# Design review: a helical minibinder for the chromophore lyase CpcT/CpeT

Target, the Prochlorococcus chromophore lyase CpcT/CpeT (possibly one domain of it): MKKKPTLEFAKIVSGVFSNKEQALNNPKKFAHIQIHIRPLFFKTYNCFAFYSEQRYQHDIWNPYRQSINKLSQEEEIFIFSNYKIEDKERFTGGALDISLLDKISKYKLYKKPGCSMYFKETNPGNFLGTIESGCKCFIEYGSDKTYVKSKVTVNKNILISEDSGYAIETDKKVWGSEFGPLIFKKIINFDCFINEYWK

Starting binder, 82 residues: HLTPEEKKEIQKLADEFEKEVKKRLEKLAKKKGKEVTSNELAKVAIKLMKKYRKKLPSEELNRKFLLKADRIVVQIMLELMR

Folding the sequences together gives this model.
Amino acid sequence: MKKKPTLEFAKIVSGVFSNKEQALNNPKKFAHIQIHIRPLFFKTYNCFAFYSEQRYQHDIWNPYRQSINKLSQEEEIFIFSNYKIEDKERFTGGALDISLLDKISKYKLYKKPGCSMYFKETNPGNFLGTIESGCKCFIEYGSDKTYVKSKVTVNKNILISEDSGYAIETDKKVWGSEFGPLIFKKIINFDCFINEYWK
Amino acid sequence: HLTPEEKKEIQKLADEFEKEVKKRLEKLAKKKGKEVTSNELAKVAIKLMKKYRKKLPSEELNRKFLLKADRIVVQIMLELMR
Repeated sequence: MKKKPTLEFAKIVSGVFSNKEQALNNPKKFAHIQIHIRPLFFKTYNCFAFYSEQRYQHDIWNPYRQSINKLSQEEEIFIFSNYKIEDKERFTGGALDISLLDKISKYKLYKKPGCSMYFKETNPGNFLGTIESGCKCFIEYGSDKTYVKSKVTVNKNILISEDSGYAIETDKKVWGSEFGPLIFKKIINFDCFINEYWK
Repeated sequence: HLTPEEKKEIQKLADEFEKEVKKRLEKLAKKKGKEVTSNELAKVAIKLMKKYRKKLPSEELNRKFLLKADRIVVQIMLELMR
């Protein structure tokens, strides 16, 4: 098992991330958003897993992304898979209050096919993640079914995210990143939880 | 399923953990002459969670303690951000 490289990547990708500086500098273009990627006890799913939320700071009780992510590694590639969770509303806020997640393993997970992110180290401590090939990660946008293209760069301090969606029938871009990528700084690190939960 | 005695033991350990975390952070802040960062808290938390993680008689009880320790660390991190 390549535990040490997986744990180092896990620490880099985990935490609370905020684009507050971007939103303050360009308030007409960017809303203030936080991403929460919170490590779970290994025994919750018998793997390296996170509970994740992404939300606007003006609407913290209605995250627009809420998921379980499982982390694995194949050779030099870190695979960050994506799962929907049954009755997700019970768990909102759980990234900052782990007691809300105490019974989370009793709820079904549904893997989102084609929605895994594949990360590789591009320079020491810097990782590039792209969505699984095949254009099979689908999101509805209005009346359109779209497939997602996603690019993430991350290091110990900064996460840069660019998502866009394309109409399945036309391959034309329908949504995403009109003003460029979201630029997040890590404001809380969860290294201690990874150290204790993933032994 | 926890007994009242087990809940009391977990809470006592959590209170000791919190007290020690805050003591070390105060010491750090005094030494550097300004507020500690969340990264500095994380380093203190790593050390103290390792120190405290096996003080109860069962793995289940120690896991329940770690849930409380987690909430304590996150609350202190949120307070540092204010």

The site on the target combines a strand carrying I187 and I188, the adjoining loop at N189, and a helix bearing C192, F193, E196 and Y197. The segment from L96 to D102 also contributes, as do R38 and F41. The starting binder meets this surface with helices 2 and 3.

All structures are modelled, and every effect on binding is a computational judgment of the predicted interface, with nothing measured. Each trial mutates the parent sequence, meaning the best design so far, and is compared with it.

## Helix 3 and the surface around target R38 and F41

Trial 1 makes the binder mutation D70→E and is predicted to bind far worse. D70, on helix 3, forms a salt bridge with target R38, hydrogen-bonds to Y197 and rests against I98 and F193. Glutamate keeps both polar links but trades contact with I98 for closer contact with Y197. The binder's E59 and R63 also lose their salt bridges to target K43 and D102. Since the charge is unchanged, the likely problem is length: an extra methylene may shift how the helix sits.

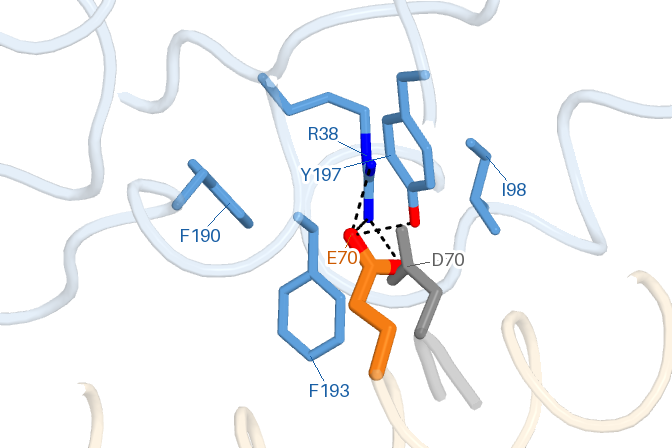
D70→E, with the old side chain in gray, the new one in orange, and target R38, I98, F190, F193 and Y197 in blue. The close-ups each come from a single predicted structure, whose polar contacts are dashed; the description keeps to bonds found in a majority of the models.

In trial 2, R63→W is predicted to be neutral. The arginine, on helix 3, lies against target F41 and pairs with D102. Tryptophan keeps F41, reaches target K43 and replaces the salt bridge with a hydrogen bond to D102. Binder M49 meanwhile loses touch with F193 and E196, so gains and losses may cancel. The parent sequence stands.

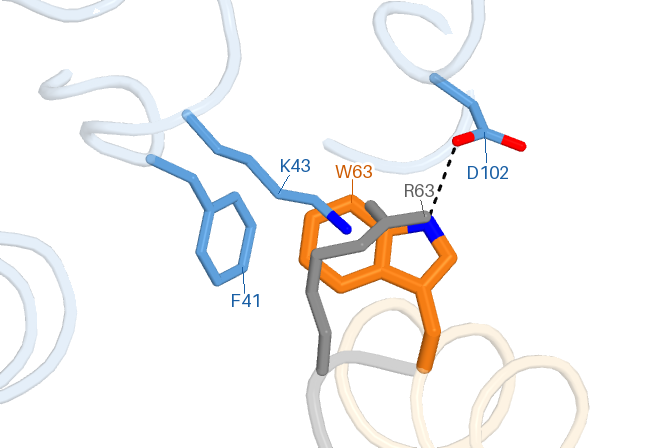
R63→W beside target F41, K43 and D102.

Trial 3 combines M49→R, L67→Y, D70→V and M77→W, and is predicted to be strongly deleterious. The model cannot place this binder with confidence, so only the old contacts are known. M49 on helix 2 meets target F193 and E196, while on helix 3 L67 meets F41 and I98, and M77 meets I188. Valine cannot reproduce the salt bridge from D70 to target R38, and the larger residues may crowd the interface, but no single cause is isolated.

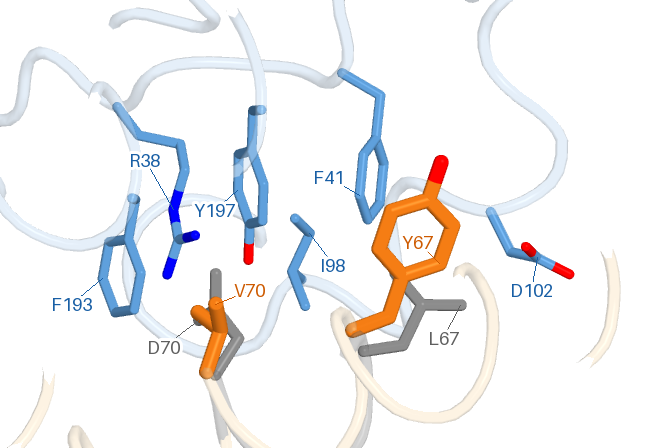
D70→V and L67→Y laid onto the earlier design's pose, with target R38, F41, I98, D102, F193 and Y197.

## Helix 1 and the flanks of the interface

Trial 4 introduces K23→P, which is predicted to stabilize the complex. Neither residue at this helix 1 position keeps in contact with the target, but helix 2 changes its footing. Binder S38 now rests on target I188 and hydrogen-bonds to the N189 backbone, and A42 reaches C192. In exchange, N39 loses its hydrogen bond to N189, A45 leaves C192 and M49 leaves F193. Proline tends to bend or break a helix, so it may act indirectly by reseating helix 2. This variant becomes the parent sequence.

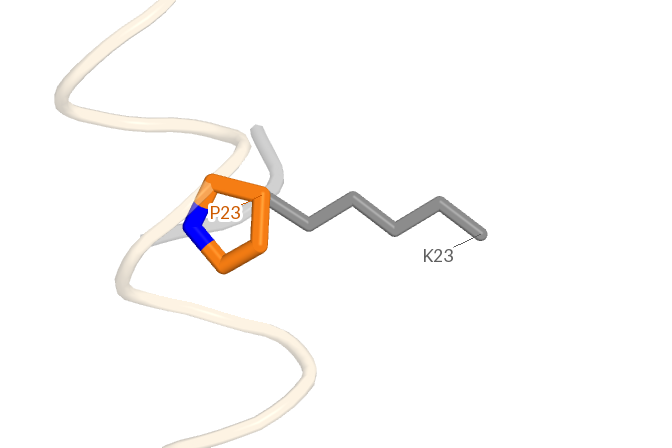
K23→P, with the old binder laid onto the new pose and no target residue near enough to draw.

With E9→R, K50→R, L66→M and R71→A, trial 5 is predicted to bind better. Position 9, on helix 1, stays clear of the target. On helix 2, R50 keeps the lysine's salt bridge to target E196 and no longer sits near the positive K199. On helix 3, M66 gives up the leucine's contact with F41 and only grazes Y197, while A71 still touches D97 but cannot form a salt bridge with it.

Less charge repulsion might help, but these mostly lost contacts do not explain the gain well, and no one mutation can take the credit. All four join P23 in the parent sequence.

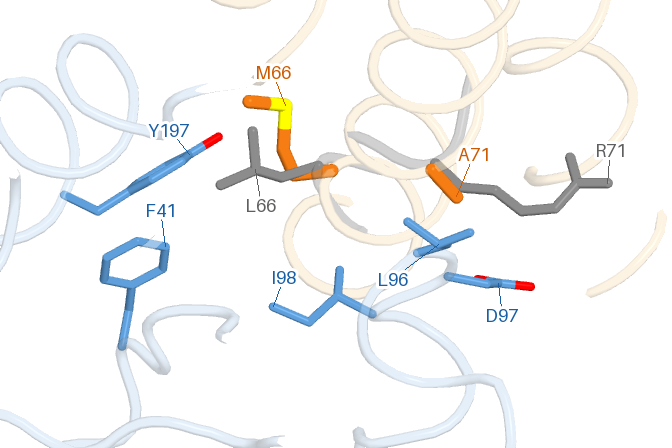
R71→A and L66→M near target F41, L96, D97, I98 and Y197.

Trial 6 makes L2→P and E40→D together with the reversions P23→K and M66→L, and is predicted to bind much worse. Binder positions 2, 23 and 40 have no lasting contact with the target, and L66 regains F41. Along helix 2, however, S38 loses its bond to the N189 backbone, binder K43 leaves C192 and I46 leaves F193. This fits the idea that P23 helps seat helix 2, although the other mutations may contribute.

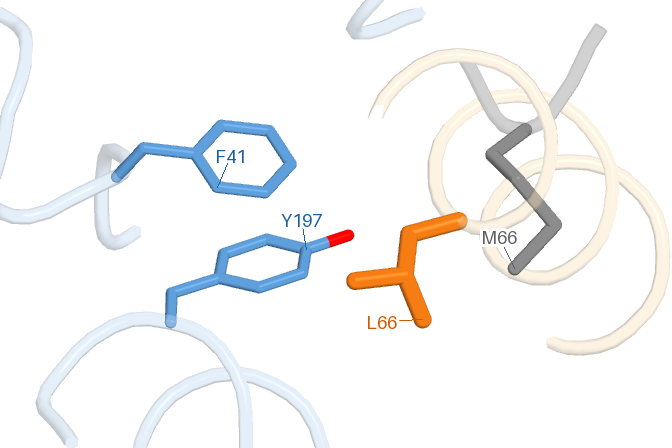
M66→L with target F41 and Y197.

For M66→Y in trial 7, the prediction is neutral. Where methionine merely brushes target Y197, tyrosine lies against both Y197 and E196 and donates a hydrogen bond to E196. Binder R50 and R53 also come near target K199, and that repulsion may offset the new bond. M66 stays.

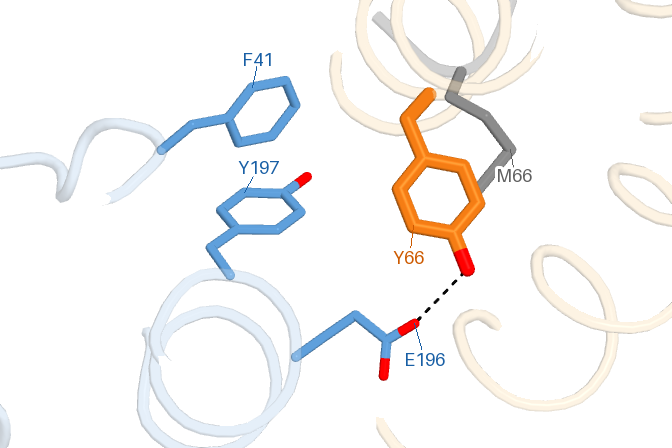
M66→Y among target F41, E196 and Y197.

Trial 8 tests Q75→K, predicted to be harmless. Neither side chain at this helix 3 position engages the target, which probably explains why the added charge matters little. Binder R63 and M66 pick up contact with F41 and R50 nears K199, without net benefit, so Q75 is kept.

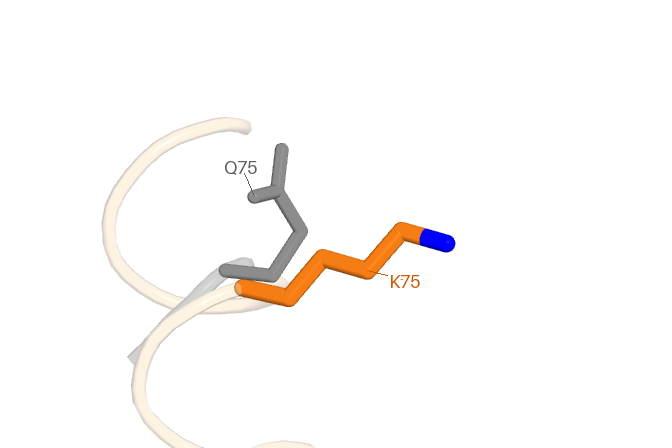
Q75→K, with no target residue close enough to show.

## Helix 2 along target I188 to E196

In trial 9, S38→V, K43→I, I46→Y and K64→H together are predicted to destabilize the complex severely. Valine at binder position 38 touches target I187 and I188 but has no hydroxyl to maintain the serine's hydrogen bonds to N189. I43 retains only a trace of the lysine's contact with C192, and Y46 keeps C192 and F193 but loses E196. On helix 3, H64 gives up the salt bridge to D102. Losing the bonds to N189 is a plausible cause, though it is not tested separately here.

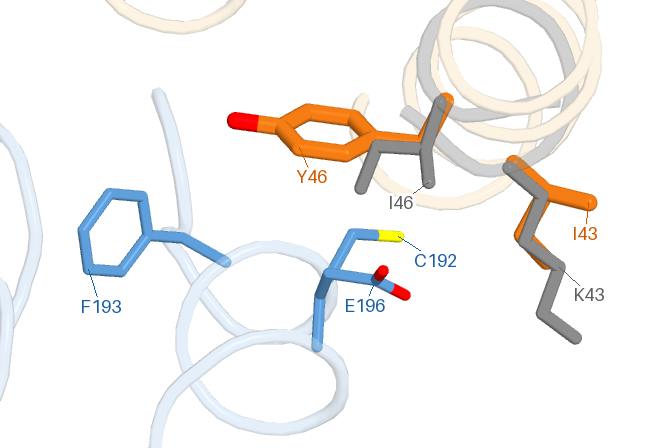
I46→Y and K43→I facing target C192, F193 and E196.

Trial 10 brings I46→L, P57→G, L61→F and D70→E, and is predicted to be harmful. L46 covers target C192, F193 and E196 just as isoleucine does. Position 57 in a loop and position 61 on helix 3 stay off the target. E70 keeps the contacts with target R38, I98 and F193 and adds a hydrogen bond to Y197, so the contacts do not account for the decline. Trial 1 makes the glutamate a suspect, but the other mutations could also disturb the binder's shape.

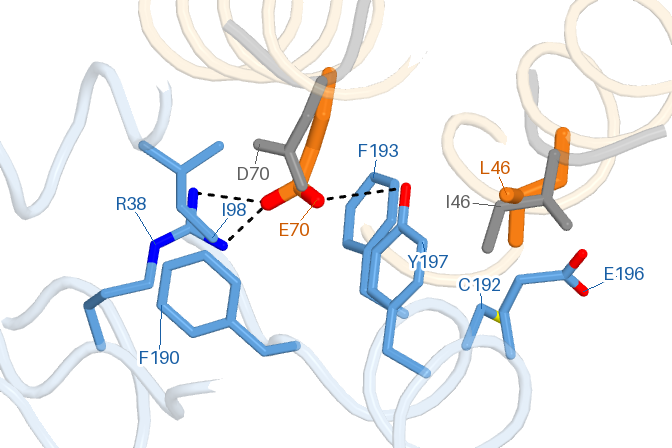
D70→E and I46→L with target R38, I98, F190, C192, F193, E196 and Y197.

The set in trial 11 is S38→T, I46→M, R63→N and D70→E, and the result is predicted to bind worse. T38 stays against target I188 but loses the hydrogen bonds to N189 despite having a hydroxyl, perhaps because its branched side chain sits differently. M46 loses C192, and N63 touches F41 in place of the salt bridge to D102. E70 again bonds to Y197, and again the design is no better for it. The blame cannot be divided among these mutations.

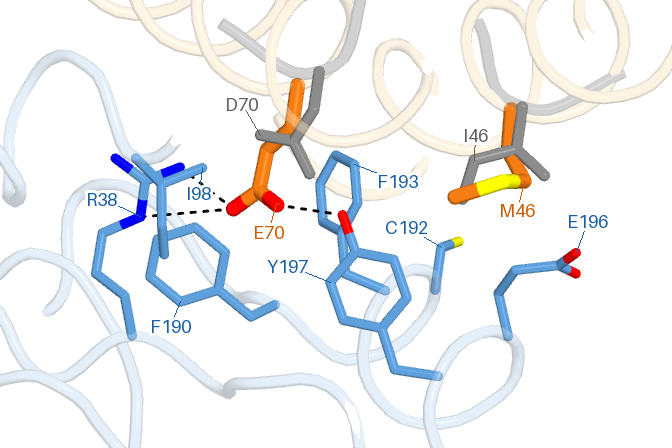
D70→E and I46→M near target R38, I98, F190, C192, F193, E196 and Y197.

Trial 12 applies N39→S, A42→S, K43→R and K64→N, with no predicted change in binding to speak of. S39 turns a glancing contact into a hydrogen bond with target N189, and S42, still small, keeps the alanine's place against C192 and F193. R43 only skims C192, and N64 loses the salt bridge to D102. That bridge appears dispensable, unless the new hydrogen bond compensates for it. None of these mutations is carried forward.

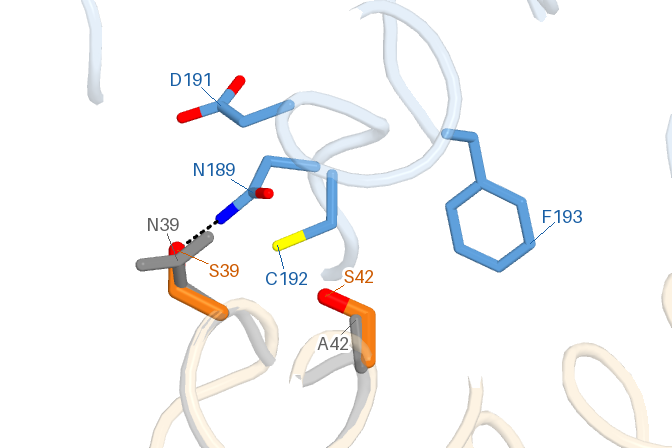
A42→S and N39→S beside target N189, D191, C192 and F193.

## Helix 3 near target L96 to D102, and positions on helix 2

N62→Q, in trial 13, is predicted to be neutral. This helix 3 position makes no sustained contact with the target before or after, so a slightly longer amide probably has little to affect. N62 remains.

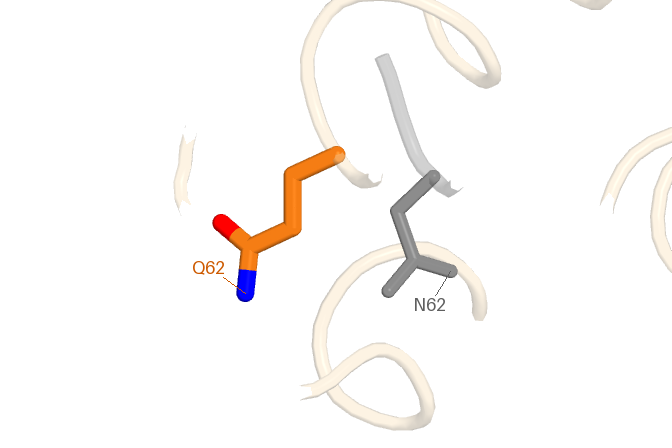
N62→Q, with no target residue within drawing range.

Trial 14 makes A71→G, predicted to be harmless. Alanine touches target D97, whereas glycine has only faint contact with L96, D97 and I98. The methyl group seems to contribute little, in keeping with the loss of arginine being tolerated here in trial 5. The parent sequence keeps A71.

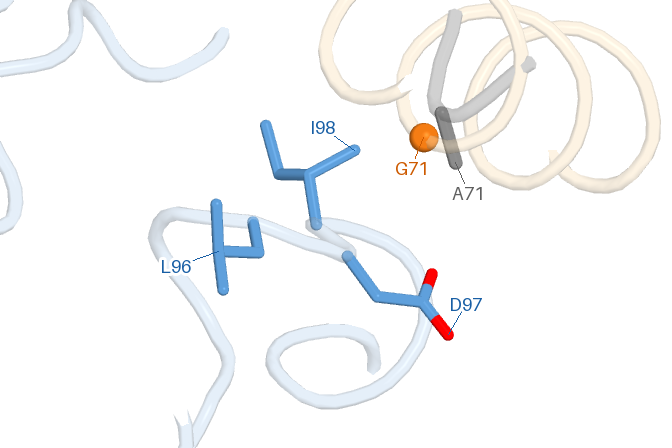
A71→G opposite target L96, D97 and I98.

In trial 15, S38→K is predicted to be highly deleterious. At this helix 2 position, serine hydrogen-bonds to target N189, including its backbone. Lysine instead reaches the backbone of K186 and lies along I187 and I188, while binder K43 loses C192. As a single mutation, this is the clearest evidence for S38. Valine, threonine and lysine all keep I188 and lose the N189 bonds, which suggests that those bonds are what matters.

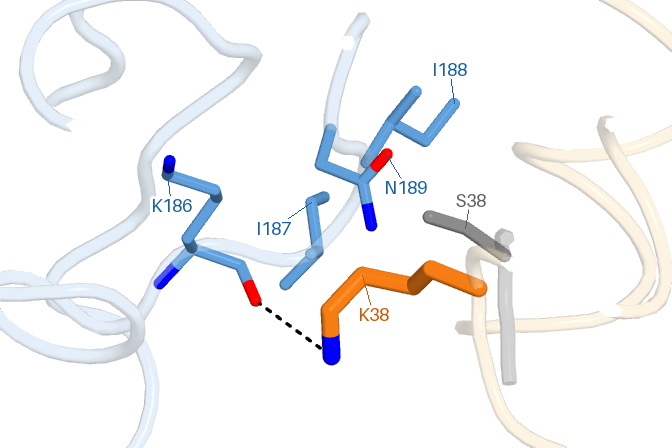
S38→K along target K186, I187, I188 and N189.

Trial 16 tries L67→S and is predicted to bind about as well as the parent sequence. Leucine, on helix 3, spans target I98, S99 and D102, while serine touches only S99. Binder R63 loses its salt bridge to D102, but E59 pairs with target K43, R63 meets F41 and L78 meets L96. These shifts may make up for the lost hydrophobic contact. L67 is retained.

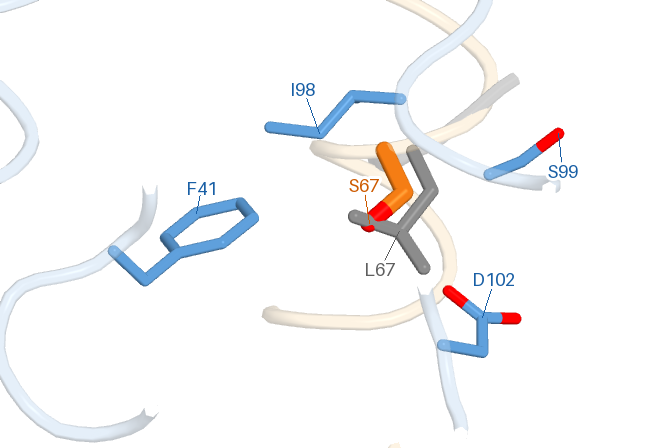
L67→S with target F41, I98, S99 and D102.

Trial 17 makes M49→F, which is predicted to destabilize the complex. Methionine on helix 2 only grazes target Y197, and phenylalanine only grazes E196. Nearby, binder I46 loses contact with F193. The rigid ring may displace this part of the helix while adding little contact of its own.

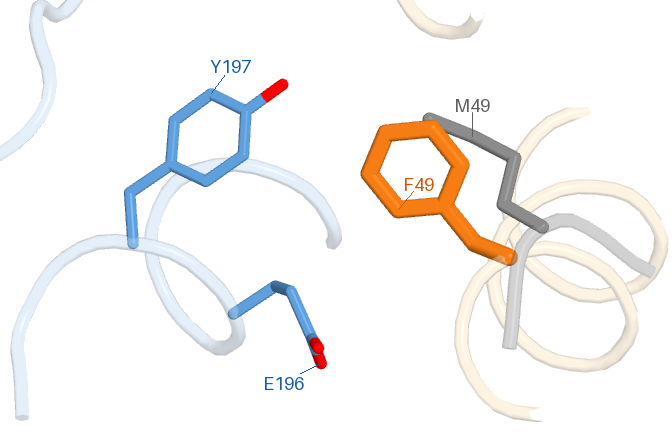
M49→F near target E196 and Y197.

## The overall interface

The best design is the one from trial 5, carrying E9→R, K23→P, K50→R, L66→M and R71→A. It is predicted to bind far better than the starting binder, and its interface is modelled with confidence.

Final sequence: HLTPEEKKRIQKLADEFEKEVKPRLEKLAKKKGKEVTSNELAKVAIKLMRKYRKKLPSEELNRKFMLKADAIVVQIMLELMR

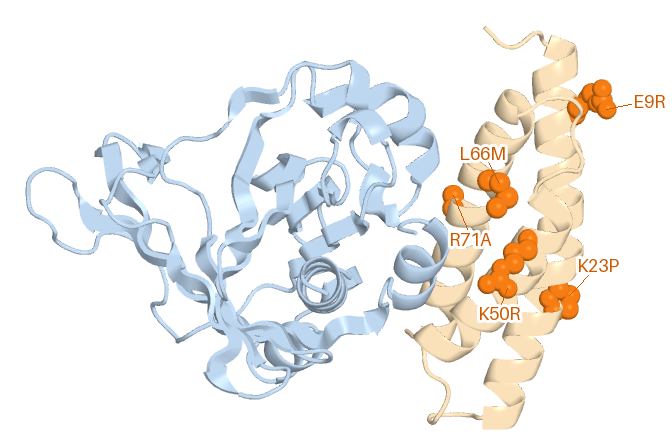
The whole final complex, with the target in pale blue, the binder in pale orange and the side chains that differ from the start as orange spheres.

The predictions favor two short polar anchors on the binder: serine at 38, hydrogen-bonded to target N189, and aspartate at 70, paired with target R38 beside I98 and F193. They also favor proline at 23, which probably positions helix 2 from outside the interface.

Around the anchors, the favored design places a small residue at 42 and isoleucine at 46 against target C192 and F193. R50 pairs with target E196, and the hydrophobic V74, M77 and L78 cover target L96 and I188. Support for these is weaker, since none is varied alone. Binder positions 62, 63, 66, 67, 71 and 75 each accept a substitution with little predicted effect, and the salt bridges to target D97 and D102 appear negotiable.

The predictions argue against larger or branched residues at binder position 38, glutamate at 70 and phenylalanine at 49. An added hydrogen bond, such as those from Y66 or E70, brings no predicted gain in these trials, so the models favor preserving the fit of the anchors over reaching for more contacts.